Side-chain replacements in a minibinder against a stress-response A/B barrel protein

The target was a bacterial stress-response A/B barrel domain-containing protein.

Target sequence: MIRHIVMVKLPQEIRAEAVEAIEAGMAPLPGKLSEIKYMDVGANISSSPKAHDLAIVLDFEDEAGLGVFAADPDHKEVVSYIRSRAESISIVDYVL

Starting binder sequence: SLEEVLAESRALAAEIEEKAENGEASEEDLKRLMDLGEYGDKVVETAEKMGESARELDEALSDLQIIYNRVKAAQ

The two are predicted to dock like this:
């Protein structure tokens, strides 16, 4: 099992709108992609200057499942939305 | 090749990020980021159609876009 974690930092002016849009774009993906074994999308509640604004947590059985997700057109549309607006994107993948 | 474009993308990102920290990034540098990003996106698409993983390159291209956004906003 592989856990894929993405943390996104966004400009303050668009933070609430962007978090909502990203949540909406991610929400239908588990229903379309059986490779997604777990998904959680959460908005930051910390006031820390180190905090990002949103985290996306996904579980896949293996690297092949992660690859199918990475190449999915609906997921790529969410990625395009994020990368055109984000100040930072950080990623970690690890074995459960 | 995926490996060559990945190396170019990472090298350009490092160069422009350093220039941006010094206030030296230019409109020419923005064009370089955009051009490599467009080319890289085509390489990702081609590789995926051929059944090859392009995940590392796609991630590096996201980094190029983020640097572009920062430099553009500073102008």
């Amino acid at each position: 099992m592989i856990r894929h974690i993405v943390m996104v930092k966004l400009p303050q002016e668009i933070r609430a709108e962007a978090v909502e849009a990203i949540e909406a774009g991610m929400a239908p993906l588990p229903g379309k992609l059986s490779e997604i074994k777990y998904m959680d999308v959460g908005a930051n509640i910390s006031s820390s200057p180190k905090a990002h604004d949103l985290a996306i947590v996904l579980d896949f059985e293996d690297e092949a499942g992660l690859g199918v997700f990475a190449a999915d057109p609906d997921h790529k549309e969410v990625v395009s939305y994020i990368r055109s607006r984000a100040e930072s994107i950080s990623i970690v993948d690890y074995v459960l | 090749s995926l490996e060559e474009v990945l190396a170019e993308s990472r090298a350009l990102a490092a160069e422009i990020e350093e220039k941006a920290e010094n206030g030296e990034a230019s409109e020419e540098d923005l064009k370089r980021l955009m051009d490599l990003g467009e080319y890289g996106d085509k390489v990702v698409e081609t590789a995926e159609k051929m059944g090859e993983s392009a995940r590392e390159l796609d991630e590096a291209l996201s980094d190029l876009q983020i640097i572009y956004n920062r430099v553009k906003a500073a102008q």

All structures and binding outcomes here were computed, with no experimental measurements behind them.

Once D to L at position 41 and R to K at position 55 were introduced, the binder became weaker in the prediction. Binder D41 had formed a salt bridge with target R83, while binder R55 had bridged to target E63 and D93 and rested against L66. The variant could not be placed reliably on the target. Leucine cannot pair with arginine and lysine has a shorter reach than arginine, so either replacement could have contributed. The starting design was kept.

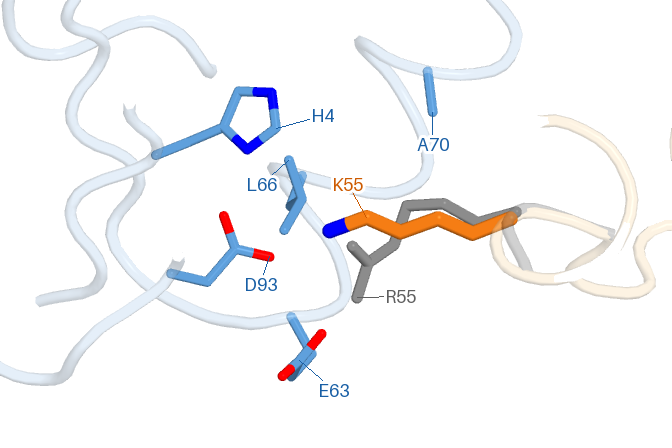
R to K at position 55, overlaid on the earlier pose near target E63, L66 and D93, with the old side chain gray, the new one orange and target residues blue. Throughout, dashed lines are the polar contacts of just the one model drawn; the text follows the consensus of the predictions, so the two can differ.

The next variant put Q to F at position 65 on the binder, and predicted binding went up relative to the start. Both side chains, on the binder's third helix, lay against target R83. The partner was unchanged, but an aromatic ring probably offered the long arginine side chain a broader surface. This became the best design so far.

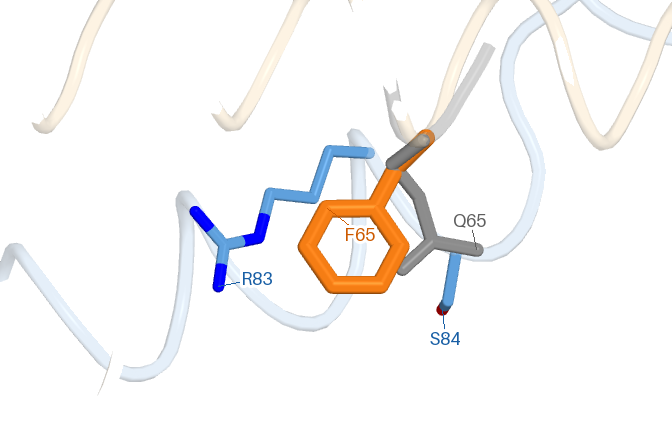
Q to F at position 65, with target R83 and S84.

Against the target, R to W at position 55 made for an essentially unchanged binder in the model. Tryptophan kept the contact with target L66 but gave up A70 and the salt bridges to E63 and D93. Elsewhere, binder S62 and the backbone of binder D58 gained hydrogen bonds to target R83, while binder E59 came near the like-charged target D93. The arginine's bridges were apparently dispensable, or their loss was offset. The replacement was not kept.

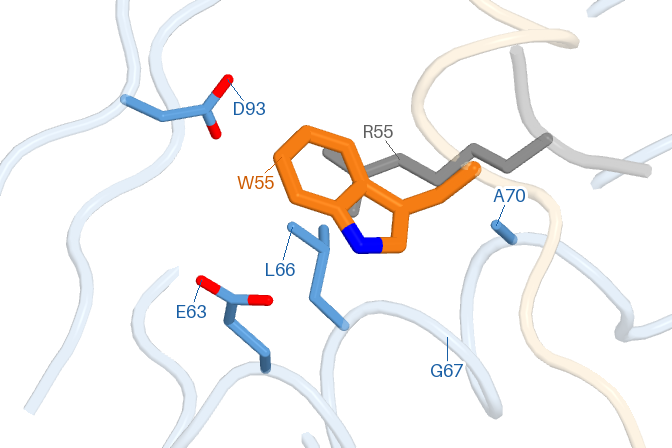
R to W at position 55, with target E63, L66, A70 and D93.

E to Q at position 48 was likely a setback, according to the prediction. On the binder's second helix, the glutamate had formed a salt bridge with target K76. Glutamine still hydrogen-bonded to that lysine and also touched target A71. Since the two side chains are nearly the same size, the missing charge was the simplest explanation, and E48 stayed.

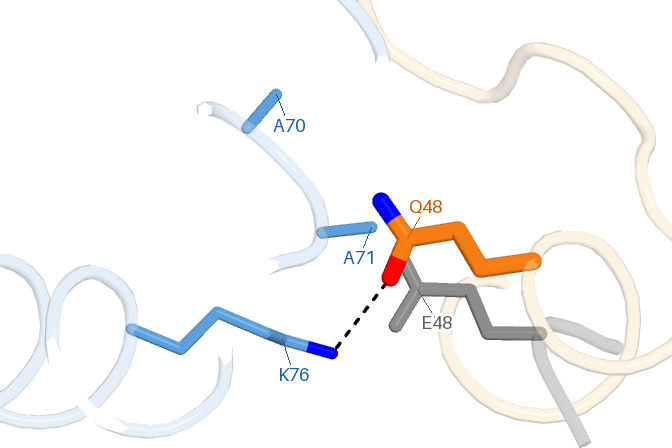
E to Q at position 48, with target A70, A71 and K76.

With R to E at position 55, S to D at position 62 and I to V at position 66 in place, the binder was predicted to roughly match the best design so far. Binder E55 lost the arginine's contacts and put a negative charge near target D93. Binder D62 turned a simple contact with target R83 into a salt bridge and reached I89, while binder V66 kept target A86 and I89 and added E87 and S88. The backbone of binder D58 also hydrogen-bonded to target R83. Gains and losses may have cancelled, and the variant was set aside.

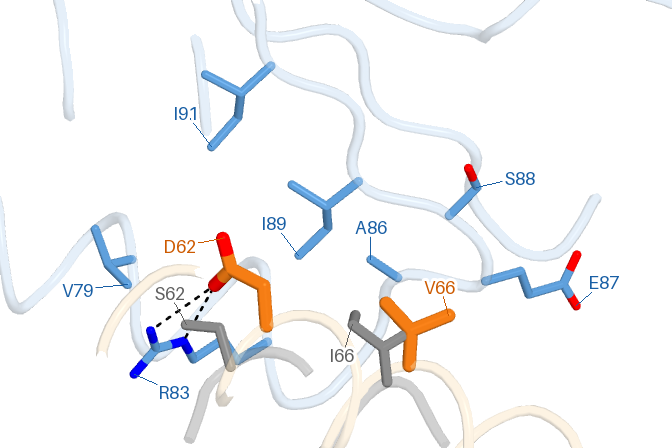
I to V at position 66 and S to D at position 62, with target R83 and A86 through I89.

In the following variant, E to K at position 48 sharply lowered predicted binding. Where binder E48 had paired with target K76, a lysine would face another lysine, and no dependable binding arrangement emerged. Reversing the charge cost more than neutralizing it had, which suggested a preference for an acid here. The glutamate was retained.

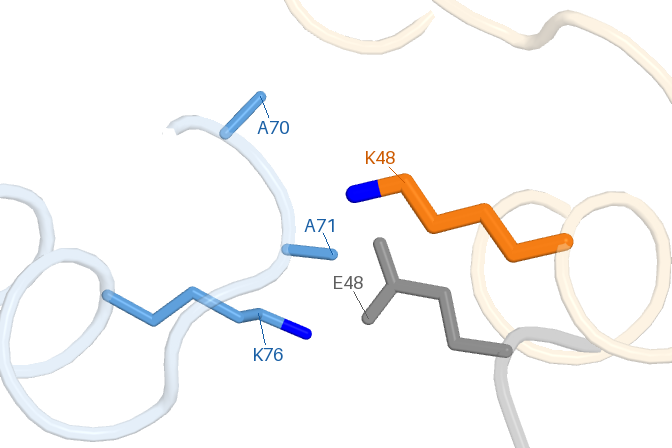
E to K at position 48, with target A70, A71 and K76.

Once S to L at position 62, I to Y at position 66 and R to K at position 70 were introduced, the modelled binder became much weaker. Binder S62 had sat against target R83, binder I66 against target A86 and I89, and binder R70 had hydrogen-bonded to the backbone of target E87. The new complex was too uncertain to read contacts from. The bulkier leucine and tyrosine may have crowded the target's strand, though no single replacement could be blamed. All were dropped.

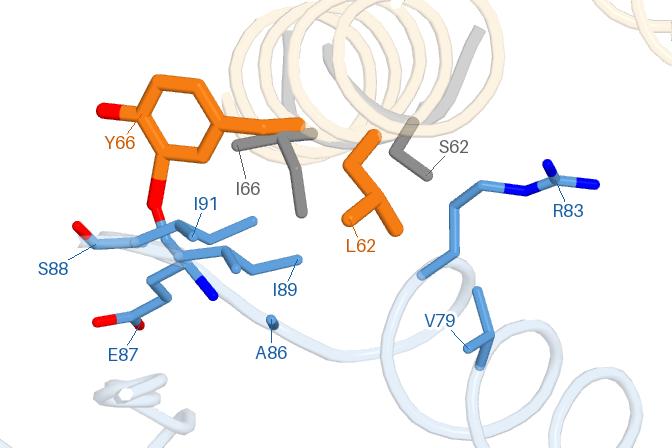
I to Y at position 66 and S to L at position 62, with target R83, A86 through I89, and I91.

D to R at position 41 and R to Q at position 55 on the binder sent predicted binding far below that of the best design so far. The model did not settle on a pose. The first replacement put a positive charge where an acid had paired with target R83, and the second removed the charge that had paired with target E63 and D93. Because position 55 had already tolerated tryptophan, repulsion at position 41 seemed the likelier cause, although it was not tested alone. Neither was kept.

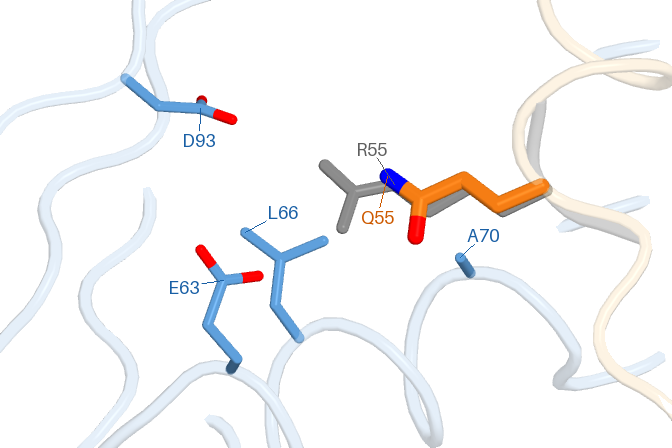
R to Q at position 55, overlaid on the earlier pose, with target E63, L66, A70 and D93.

Against the target, D to E at position 41 and R to N at position 70 made for a binder of about the same predicted strength. Binder E41 still bridged to target R83, and binder N70 still hydrogen-bonded to the backbone of target E87. Binder S62 and the D58 backbone picked up hydrogen bonds to target R83, while binder R55 left target A70. Both replacements preserved the existing interaction, which probably explained the flat result. The best design so far stood.

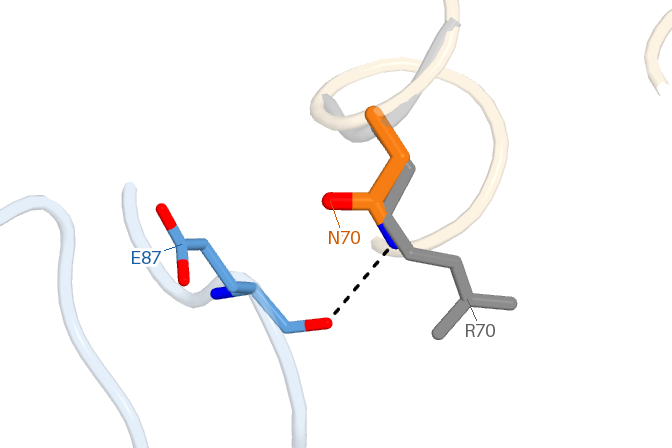
R to N at position 70, with target E87.

N to D at position 69 was predicted to be a large setback. Binder N69 had hydrogen-bonded to the backbone of target R83 and A86, and with aspartate there the binder had no trustworthy placement. Aspartate has almost the same shape but lacks the amide that can donate hydrogen bonds to backbone carbonyls, a plausible reason for the loss. N69 stayed.

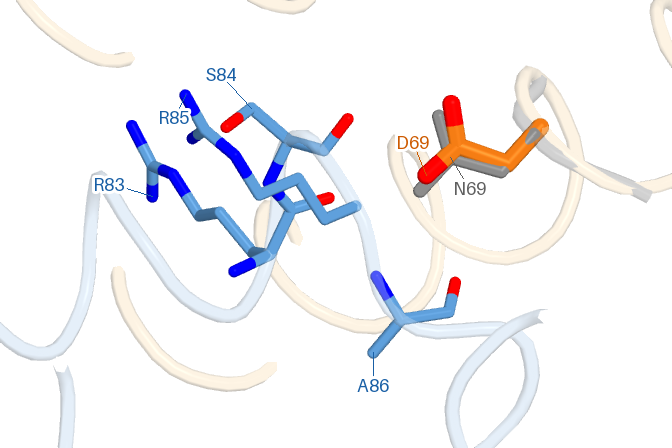
N to D at position 69, overlaid on the earlier pose, with target R83 through A86.

With M to A at position 50, D to S at position 58 and I to V at position 66 in place, the binder far outperformed the best design so far in the prediction. Position 50, on the second helix, made no persistent contact with the target before or after. Binder D58 had bridged to target K76 and R83, whereas serine had no regular partner. Binder V66 kept target A86 and I89 and added E87. These contacts did not readily explain so large a gain, and valine had already appeared in a neutral variant, so the credit could not be assigned. All three were carried forward alongside F65.

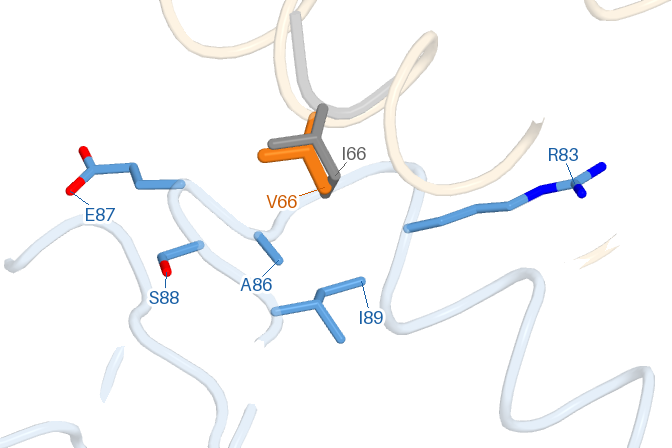
I to V at position 66, with target R83 and A86 through I89.

On that background, E to W at position 59 and N to T at position 69 greatly lowered computed binding. Binder E59 had lain against target I91, while binder N69 had held the backbone of target R83 and A86 and touched R85. No reliable complex was obtained. Threonine may have been too short to reproduce the asparagine's hydrogen bonds, or tryptophan too large for its site. Both were discarded.

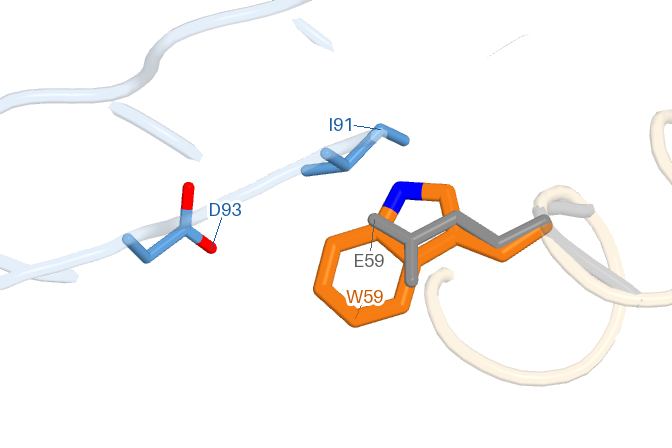
E to W at position 59, overlaid on the earlier pose, with target I91 and D93.

Once L to G at position 61 and S to D at position 62 were introduced, the binder was predicted to become tighter. Position 61 only grazed target R83 as either residue. Binder S62 had simply rested against that arginine, whereas D62 formed a salt bridge with it and contacted target I89. The backbone of binder S58 also gained a hydrogen bond to target R83. The new charge pair was an appealing explanation, though the glycine's share could not be separated. This became the best design so far.

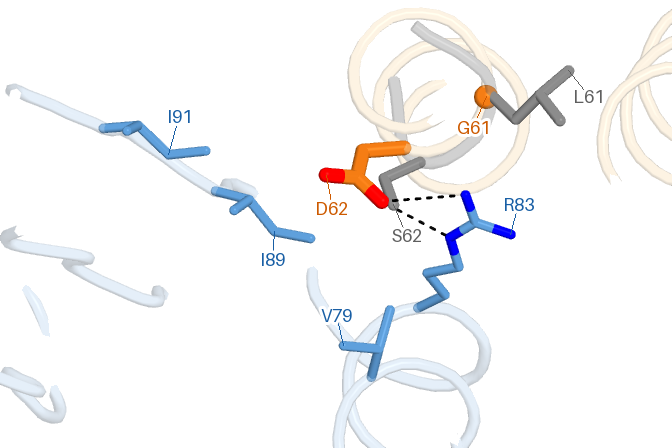
S to D at position 62 and L to G at position 61, with target V79, R83, I89 and I91.

E to K at position 48 was then tried on this binder, and predicted binding fell steeply. The glutamate had touched target A71 and bridged to K76. The lysine hydrogen-bonded to the backbone of target A70 but sat near the positive charge of K76. Binder E45 picked up a salt bridge with target K76, apparently without making up the loss. As before, E48 was kept.

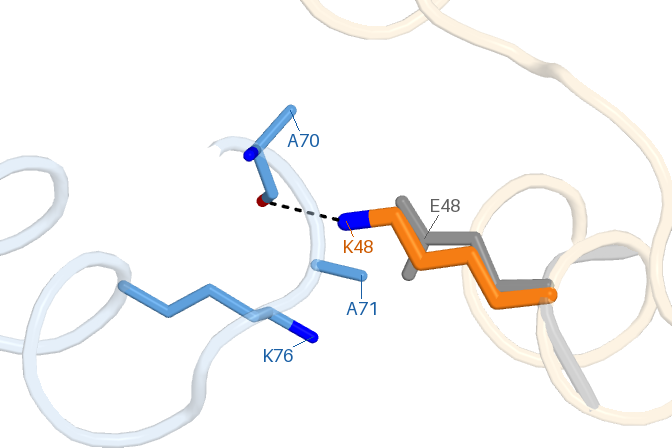
E to K at position 48, beside target A70, A71 and K76.

Against the target, V to E at position 44, F to Y at position 65 and V to T at position 66 made for a worse predicted binder. Binder V44 had only brushed target K76, and E44 formed a salt bridge with it. Binder Y65 stayed on target R83, and binder T66 added target A86 and S88 to the valine's contacts with E87 and I89. Binder S58 gained a hydrogen bond to target R83, while binder E59 lost target I91. The contacts alone did not account for the decline, though partly burying new hydroxyl groups may have carried a cost. The variant was not kept.

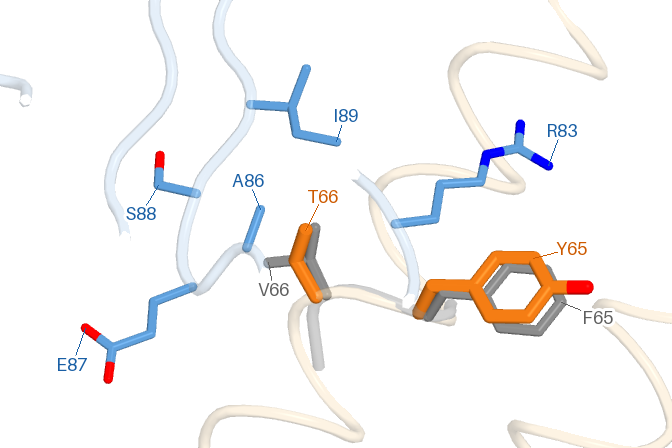
V to T at position 66 and F to Y at position 65, with target R83 and A86 through I89.

The combination of S to D at position 58, L to I at position 64 and F to A at position 65 was likely a setback in the model. Binder D58 kept the backbone hydrogen bond to target R83 and added a salt bridge, and position 64 had no lasting target contact either way. Binder A65 still touched target R83, but with only a methyl group in place of the ring. Binder V66 gained target S88, and binder E59 moved near the like-charged target D93. Losing the ring and restoring D58 each reversed a replacement from an earlier gain, so either could have mattered. None was retained.

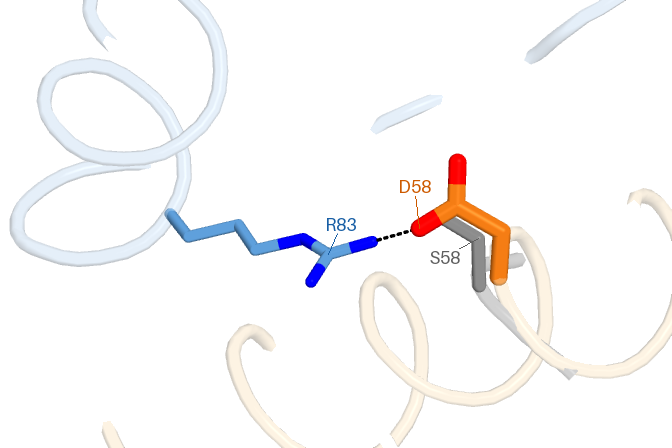
S to D at position 58, with target R83.

The best design overall carried M to A at position 50, D to S at position 58, L to G at position 61, S to D at position 62, Q to F at position 65 and I to V at position 66. It was predicted to bind far better than the start, with a confidently modelled interface.

Final binder sequence: SLEEVLAESRALAAEIEEKAENGEASEEDLKRLMDLGEYGDKVVETAEKAGESARELSEAGDDLFVIYNRVKAAQ

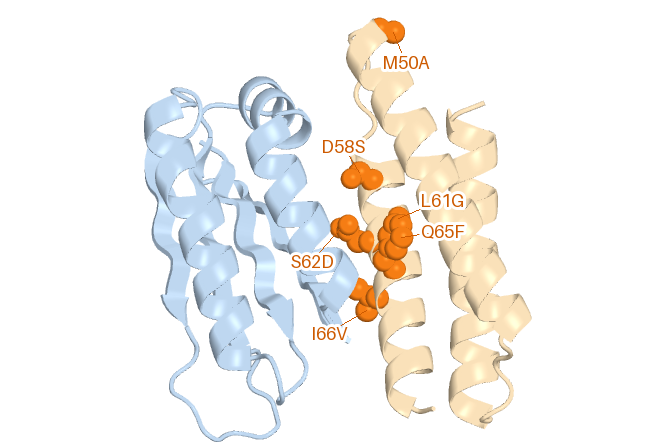
The whole final complex, with the target pale blue, the binder pale orange and the side chains that differ from the start as orange spheres.

The predictions favored a binder that surrounded target R83, with acids at positions 41 and 62, a phenylalanine at 65 and a backbone hydrogen bond from 58. They also favored glutamate at binder position 48, opposite target K76, and asparagine at 69, holding the backbone of target R83 and A86. Single replacements directly supported the choices at 48, 65 and 69. A compact hydrophobic residue at binder position 66 appeared to suit the target strand around I89, but that preference, like those at 41 and 62 and the small residues at 50, 58 and 61, rested on combined replacements.

Binder E59 lay against target I91 and was never varied alone. Binder positions 55 and 70 seemed more forgiving, tolerating tryptophan and asparagine respectively. The predictions disfavored removing or reversing the charge at 48 and putting aspartate at 69. Less certainly, they disfavored losing the acid at 41, adding bulky side chains at 59, 62 or 66, and shrinking 65. Extra salt bridges did not by themselves guarantee better predicted binding.